Client: The target is a winged helix-turn-helix domain-containing protein from Bacteroidaceae, possibly one domain of a longer chain. The binder is an antibody Fv, with H: marking its heavy chain and L: its light chain. Residues without a prefix are the target's, and numbering is sequential along each chain.
Target sequence: MTLHEAMIEVLKEKKSPMTTKEIAEQLNQNKLYEKKDKSPIKASQIQIRAYNYKHLFVMEGNNISLKSN
Starting Fv, VH then VL: VH: QVQLQQPGSELVRPGASVKLSCKASGYILISPEVHWVKQRPGQGLEWIGNIETNDNKINYNEKFKRKATLTVDTSSNTAYMELSSLTSEDSAVYFCTVSDNFYWGQGTSVTVSS VL: DVVMTQTPLSLPVSLGDQASISCRSSQSLYNSLPKLFLHWYLQKPGQSPKLLIYKVSTRYSGVPDRFSGSGSGTDFTLKISRVEAEDLGVYFCSQALNGRATFGGGTKLEIK

This is the structural model for those sequences.
């Protein structure tokens, strides 16, 4: 599972926008995505991934939601 | 606007190695997922692998596991693929893509010639 | 890995015809994600693939509305309502579930 796939799963379960920090905390808890070195996922990594995948995510400040089709 | 810049062509000798570059603009390679794709003349598209540089995860198509080495240089915002032990079977166009194949480079035509 | 089977391999048409291209996946994509990574491309000779449709049915910027995508589960379709000369070339579908991309074999849209 990729980081953006795991982000989508968390946002689908929540059914509402989440902050970058909230998404990182949820992923560090549920382990849907893990770094190779097992270090914690940071809010900045969530922000960059959402920026790079604008066809999947909407960013409003630190809040991320799924882009509706 | 995302742009992926690749050199147009590389001429290399059999048995040598070549390192292909993919320079990104409008896309942040600090936490990327970069794919590389092979296309032989008149053939379909073959996925080589991807790299997630933030966590150093590299996924290869098994066919290319001993052929390709993927890296990223975040300071230059450039992804690389090194192809080793080149043969005529490696003569192809090689594309980089990002955002799960949403954005494509123009491709580098590699010719392996004795 | 997910195998993408694309039919037909060649599709001869007259200008103005409707064209339909099928892409089938070897497994149902993960329930939460299947539509997000199913894309269609047109590749013209000497060029890179150009994105036409993403997320099964969303047209990319600048793509004419004569192109439409549909499908679910394992079966996906690209339709061209009235083929124009600029539409000729090779069409590919793709998926990228779990970051592992696979491509259909291609469909050459060509004049009869």
């Amino acid at each position: 599972m990729t980081l953006h796939e795991a982000m989508i799963e968390v946002l689908k379960e929540k059914k509402s926008p989440m902050t970058t920090k909230e998404i990182a905390e949820q992923l560090n808890q549920n382990k849907l995505y893990e770094k190779k070195d097992k270090s914690p996922i940071k809010a900045s990594q969530i922000q960059i991934r959402a920026y790079n995948y604008k066809h999947l995510f909407v960013m409003e400040g630190n809040n991320i939601s799924l882009k509706s089709n | 606007q995302v742009q992926l810049q690749q050199p147009g062509s590389e001429l290399v000798r059999p048995g040598a190695s070549v390192k292909l570059s993919c320079k990104a603009s409008g896309y942040i390679l600090i936490s990327p997922e970069v794919h590389w794709v092979k296309q032989r003349p008149g053939q379909g598209l073959e996925w080589i692998g991807n790299i997630e540089t933030n966590d150093n995860k590299i996924n290869y198509n098994e066919k290319f596991k001993r052929k390709a080495t993927l890296t990223v240089d975040t300071s230059s915002n450039t992804a690389y693929m090194e192809l080793s032990s080149l043969t005529s079977e490696d003569s192809a166009v090689y594309f980089c893509t990002v955002s799960d194949n949403f954005y494509w480079g123009q491709g580098t035509s590699v010719t392996v010639s004795s | 890995d997910v195998v993408m089977t694309q039919t037909p391999l060649s599709l001869p048409v007259s200008l103005g015809d409707q064209a339909s291209i099928s892409c089938r996946s070897s497994q149902s994509l993960y329930n939460s994600l299947p539509k997000l990574f199913l894309h269609w491309y047109l590749q013209k000779p000497g060029q890179s693939p150009k994105l036409l449709i993403y997320k099964v049915s969303t047209r990319y910027s600048g793509v004419p509305d004569r192109f439409s995508g549909s499908g679910s589960g394992t079966d996906f379709t690209l339709k061209i309502s009235r083929v124009e000369a600029e539409d000729l070339g090779v069409y590919f579908c793709s998926q990228a579930l779990n970051g592992r991309a696979t491509f259909g074999g291609g469909t050459k849209l060509e004049i009869k």
What does the site look like?

Consultant: Winged helix-turn-helix folds commonly bind DNA. The site here combines one helix face (Leu3, His4, Glu5, Ile8, Glu9, Lys12), a second helix (Gln45, Ile48, Arg49, Tyr51, Asn52) and nearby loops, including Tyr33 to Lys36 and Tyr53 to Leu56. It mixes greasy patches with charged and polar groups. The heavy chain covers the second helix and the loops, while the light chain leans on the first helix. Nothing discussed here has been made or tested: the structures are computed, and so is every effect on binding.

Client: Start with H:S99T in CDR-H3 and L:P97 in place of leucine, L:L97P, in CDR-L3. How does the mutant do?

Consultant: It ranks higher, so both edits join the template. The contacts don't explain why. H:Ser99 hydrogen-bonds to the backbone of Asn52 and packs against Tyr53; H:Thr99 only grazes them. L:97 has just a faint touch on Glu5 before and after. Nearby, H:Asp100 trades a hydrogen bond to His4 for one to His55.

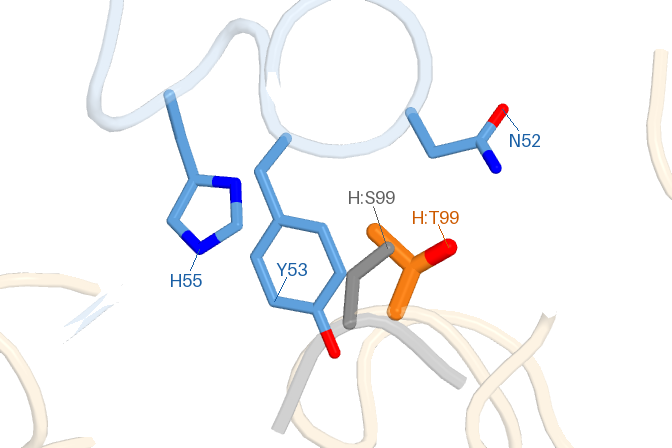
H:S99T beside Asn52, Tyr53 and His55, with the old side chain gray, the new one orange and the target blue. Throughout, dashed lines are the polar contacts of just the one model drawn; the text goes by what most predictions agree on, which may be fewer bonds.

Client: Next, H:D55W in CDR-H2 with L:K55Q in CDR-L2?

Consultant: This pair ranks lower, and the template stays as it was. H:Asp55 hydrogen-bonds to Tyr33 and lies against Lys35. H:Trp55 covers more, reaching Leu3, Tyr33, Lys35 and Gln45, but gives up that bond. L:Lys55 also loses its hydrogen bonds to the backbone of His55 and Asn69 on becoming glutamine. Perhaps the extra surface doesn't repay the lost polar contacts.

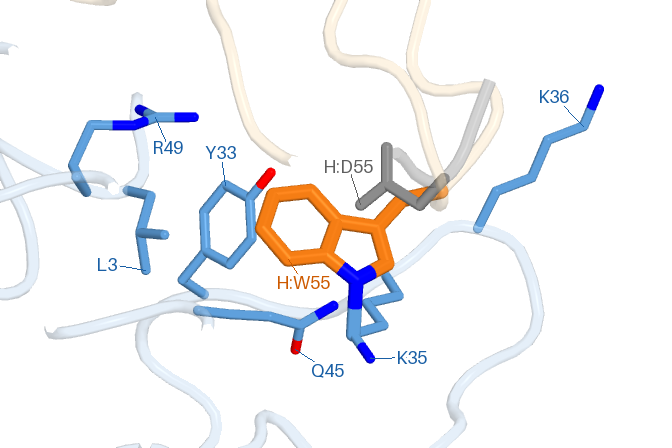
H:D55W near Leu3, Tyr33, Lys35 and Gln45.

Client: What about three heavy-chain edits together: H:I28F and H:P32T in CDR-H1, and H:N54L in CDR-H2?

Consultant: The mutant comes out ahead in the prediction, and all three are carried forward. H:Phe28 packs on Tyr51, where isoleucine merely brushes Asn52. H:Thr32 hydrogen-bonds to Tyr53; proline had no steady contact. H:Leu54 settles on Lys35 and Gln45, which asparagine hardly reached. Some hydrogen bonds from H:Glu33, H:Asp55 and H:Lys57 disappear. The new contacts plausibly outweigh them, though the edits can't be ranked among themselves.

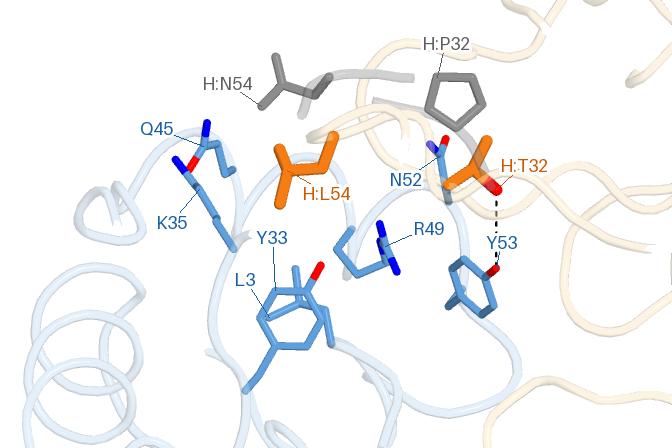
H:N54L and H:P32T, with Lys35, Gln45 and Tyr53 among the target residues drawn.

Client: Now H:I30V in CDR-H1, H:L54F, and L:L33N in CDR-L1?

Consultant: No real change is predicted, and the template stands. H:Val30 still packs on Ile48, as isoleucine does. H:Phe54 keeps Lys35 and Gln45 and adds Leu3 and Tyr33. L:Asn33 leaves Ile8 for Lys12. Gains and losses may simply cancel out.

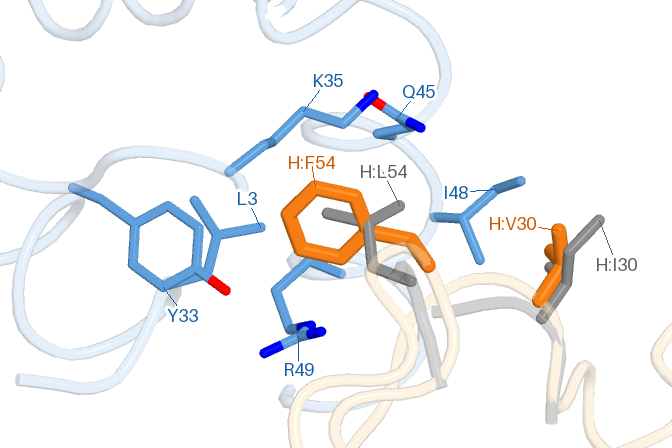
H:L54F and H:I30V near Leu3, Tyr33, Lys35, Gln45 and Ile48.

Client: And H:D55M with H:N56W, plus L:F37N in CDR-L1?

Consultant: The trio is predicted to destabilize the complex badly, so none is kept. In the current template H:Asp55 lies along Lys35 and Lys36 and bonds to the backbone of Lys36; H:Met55 shifts to Tyr33. H:Trp56 gains nothing over asparagine, with only a light touch on Lys36. L:Phe37 packs on His4 and Glu5, whereas L:Asn37 has no steady contact. Losing a negative charge beside two lysines probably hurts, but the three edits can't be separated.

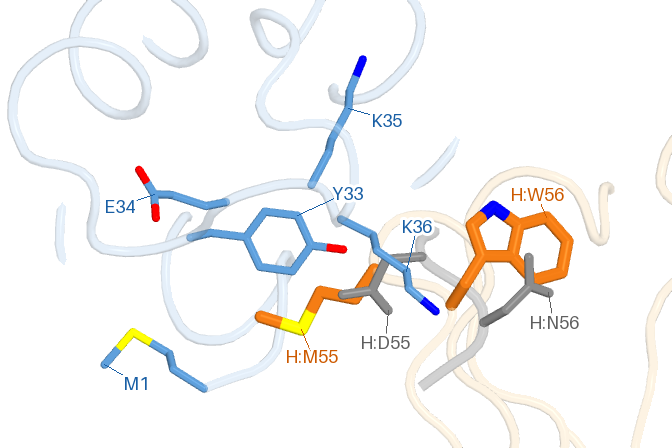
H:D55M and H:N56W near Tyr33, Lys35 and Lys36, with the old binder laid over the new complex.

Client: Suppose the charge stays: H:D55E, with L:N98D in CDR-L3?

Consultant: That mutant also ranks far lower, leaving the template unchanged. H:Glu55 keeps its bond to the backbone of Lys36 and its packing on Lys35, and even adds a bond to Tyr33. L:Asp98 holds on to the backbone of Met1, but its negative charge now sits close to Glu5. Repulsion there is the likelier problem, though the pairing leaves it unproven.

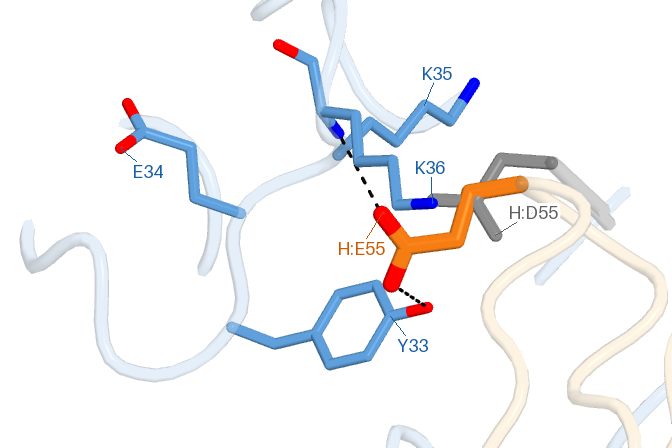
H:D55E near Tyr33, Lys35 and Lys36.

Client: Try H:S31R in CDR-H1 and L:P97W?

Consultant: It comes out behind, and neither edit is adopted. H:Ser31 hydrogen-bonds through its side chain to Arg49 and to the backbone of Gln45. H:Arg31 loses both, though it still packs on Gln45 and Ile48. L:Trp97 gains packing on Met1 and Glu5. One possible reason is that a second positive charge is unwelcome beside Arg49.

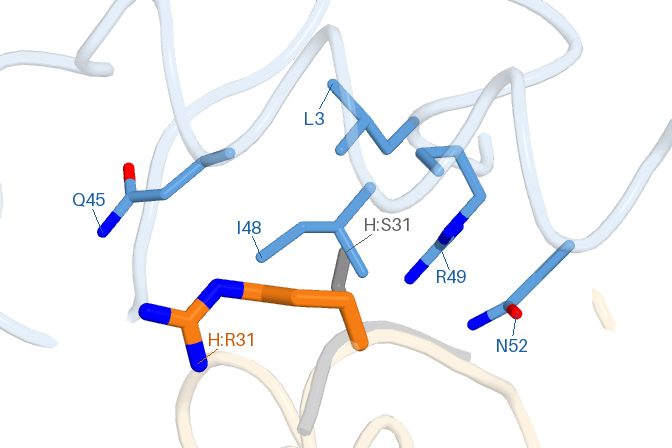
H:S31R near Gln45, Ile48, Arg49 and Asn52.

Client: H:D100Y in CDR-H3 with L:L36N in CDR-L1?

Consultant: A large drop is predicted, and the template holds. H:Asp100 hydrogen-bonds to His4 and His55. H:Tyr100 keeps His4, adds Glu5 and packs on Leu56, but lets go of His55. L:Leu36 packs on Ile8, and L:Asn36 loses that contact. A polar side chain in a greasy spot is a likely part of the cost.

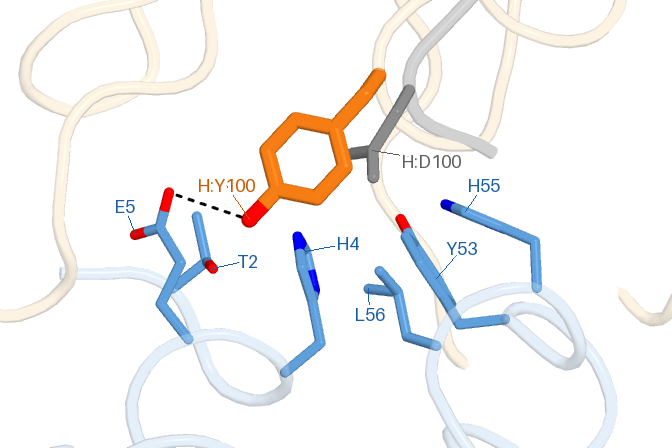
H:D100Y near His4, Glu5, Tyr53, His55 and Leu56.

Client: How about two light-chain edits, L:F37M and L:G99S?

Consultant: They rank level with the template, which isn't replaced. That is surprising, because L:Met37 loses the packing on His4 and Glu5, and L:Leu33 and L:Leu36 drift off Ile8. L:Ser99, like glycine, makes only slight contact. The contacts don't account for the lack of a penalty.

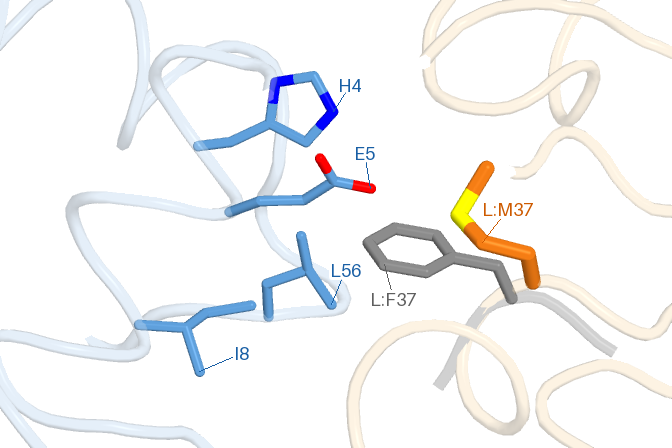
L:F37M near His4, Glu5, Ile8 and Leu56.

Client: Then H:S31N, H:F102K in CDR-H3, and L:L33K?

Consultant: This mutant ranks far lower, and nothing is carried over. H:Asn31 keeps the serine's hydrogen bonds, and H:Lys102 still packs on His55 as phenylalanine does. L:Lys33, however, has no steady contact where leucine packs on Ile8. Putting a charge in place of a greasy side chain there may be costly, but the trio doesn't isolate it.

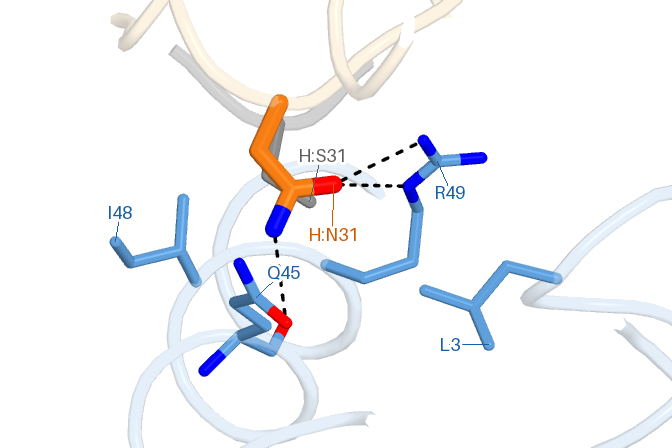
H:S31N near Gln45, Ile48 and Arg49.

Client: H:T32Y with L:F37K?

Consultant: The pair is predicted to destabilize the complex strongly, so the template remains. L:Lys37 forms a salt bridge with Glu5 and a hydrogen bond to His4, which looks attractive on paper. H:Tyr32, though, loses threonine's hydrogen bond to Tyr53 and only skims its neighbors. Tyrosine may be too bulky there; in any case, the new salt bridge doesn't rescue the mutant.

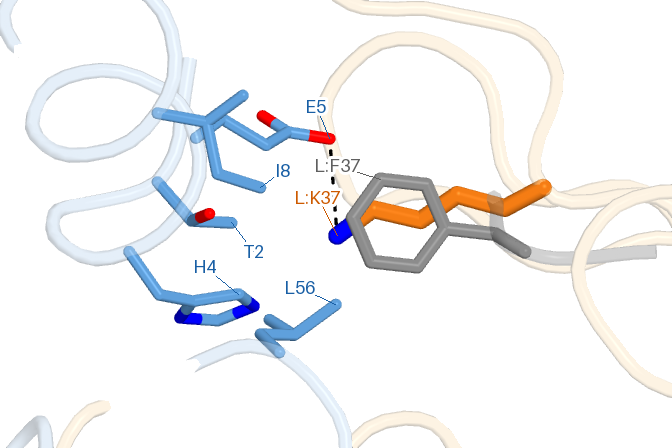
L:F37K near His4 and Glu5.

Client: H:F28Y, H:T99L and L:N98H?

Consultant: Far behind the template, which is kept. H:Tyr28 preserves the contacts with Tyr51 and Asn52. H:Leu99 loses both the bond to the backbone of Asn52 and the packing on Tyr53. L:His98 gains a bond to Glu5 but gives up the one to the backbone of Met1. Leucine's side chain cannot hydrogen-bond, which probably contributes.

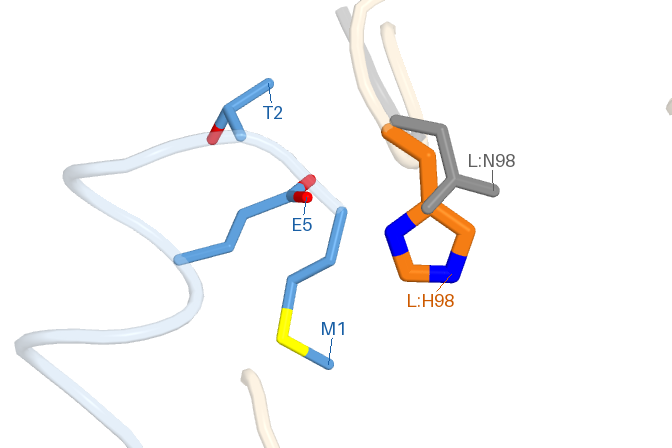
L:N98H near Met1, Thr2 and Glu5.

Client: H:S31N again, this time with H:F102A?

Consultant: It ranks lower, and the template is unchanged. H:Asn31 again keeps its side-chain bonds to Arg49 and the backbone of Gln45, though one backbone bond to Arg49 goes. H:Ala102 loses phenylalanine's packing on His55, and its small size is a reasonable suspect.

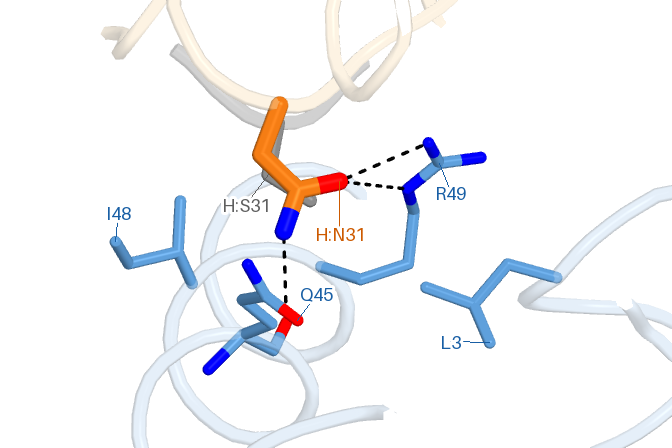
H:S31N near Gln45, Ile48 and Arg49, in the mutant that also carries H:F102A.

Client: H:T99S, which restores the original serine, with L:P97F?

Consultant: The prediction puts this mutant ahead, and both edits enter the template. H:Ser99 keeps threonine's contacts with Asn52 and Tyr53 and adds a hydrogen bond to His55. L:Phe97 packs on Glu5, which proline barely met. Both changes add contact, so either or both could be responsible.

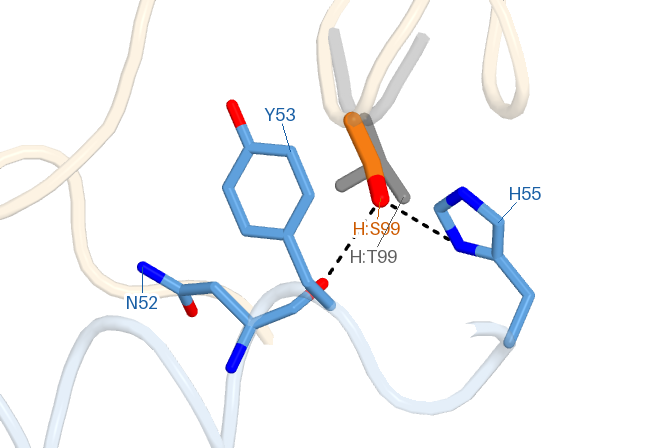
H:T99S near Asn52, Tyr53 and His55.

Client: H:S31L and H:T32I, with L:G99N?

Consultant: The mutant falls behind, and the template stays. H:Leu31 packs on Gln45 and Ile48 but loses serine's side-chain hydrogen bonds. H:Ile32 packs on Asn52 and Tyr53 but cannot replace threonine's bond to Tyr53. L:Asn99 adds little. Swapping polar side chains for greasy ones here seems a poor trade.

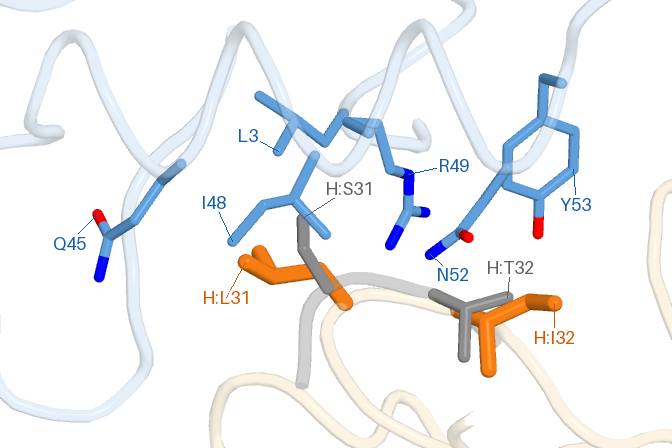
H:S31L and H:T32I near Gln45, Ile48, Arg49, Asn52 and Tyr53.

Client: And H:D100T with L:L33N?

Consultant: It is about even with the template, so neither edit is taken up. H:Thr100 keeps the bond to His4 but loses His55 and Tyr53. L:Asn33 swaps packing on Glu5, Ile8 and Glu9 for a hydrogen bond to Lys12. On contacts alone a loss would be expected, and they don't explain its absence.

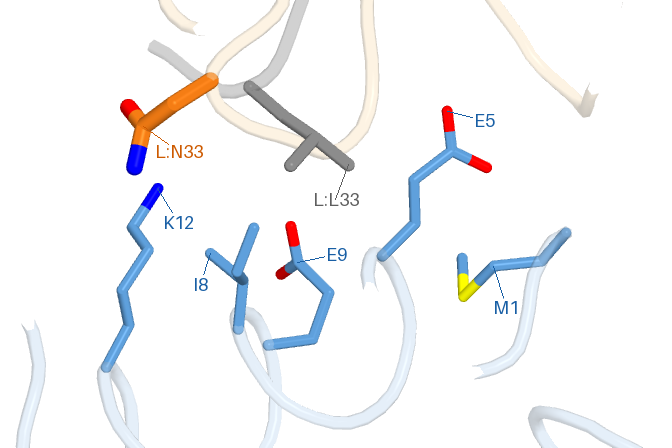
L:L33N near Glu5, Ile8, Glu9 and Lys12.

Client: Which design finishes on top?

Consultant: The template that gained H:T99S and L:P97F. It ranks far higher than the starting Fv and differs from it by H:I28F, H:P32T, H:N54L and L:L97F; H:99 is serine again.
Final Fv, VH then VL: VH: QVQLQQPGSELVRPGASVKLSCKASGYFLISTEVHWVKQRPGQGLEWIGNIETLDNKINYNEKFKRKATLTVDTSSNTAYMELSSLTSEDSAVYFCTVSDNFYWGQGTSVTVSS VL: DVVMTQTPLSLPVSLGDQASISCRSSQSLYNSLPKLFLHWYLQKPGQSPKLLIYKVSTRYSGVPDRFSGSGSGTDFTLKISRVEAEDLGVYFCSQAFNGRATFGGGTKLEIK

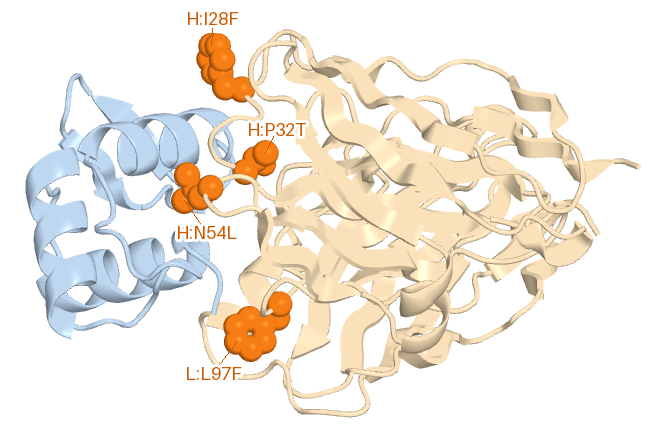
The whole final complex, target pale blue and binder pale orange, with side chains that differ from the start as orange spheres.

Client: So what does this target want from a binder?

Consultant: On the second helix, the predictions favor an aromatic at H:28 against Tyr51, isoleucine or valine at H:30 against Ile48, and small hydroxyl side chains at H:31 and H:32 for Arg49 and Tyr53. Arginine or leucine at H:31, and tyrosine or isoleucine at H:32, appear only in mutants that rank lower.

Around the loops, they favor a greasy H:54, aspartate at H:55 beside the lysines, serine or threonine at H:99, and phenylalanine at H:102 against His55. Every replacement of H:Asp55 ranks lower, even glutamate, though always with a companion edit.

Against the first helix, they favor phenylalanine at L:97, leucine at L:36 and asparagine at L:98. L:33 tolerates asparagine, but its lysine mutant falls far. L:37 is less clear: methionine costs nothing, while asparagine and lysine sit in mutants that drop sharply.

Avoid adding negative charge near Glu5, putting polar groups against Ile8, or giving up hydrogen bonds merely to cover more surface. Most edits came in groups, so these are leanings, not proven rules.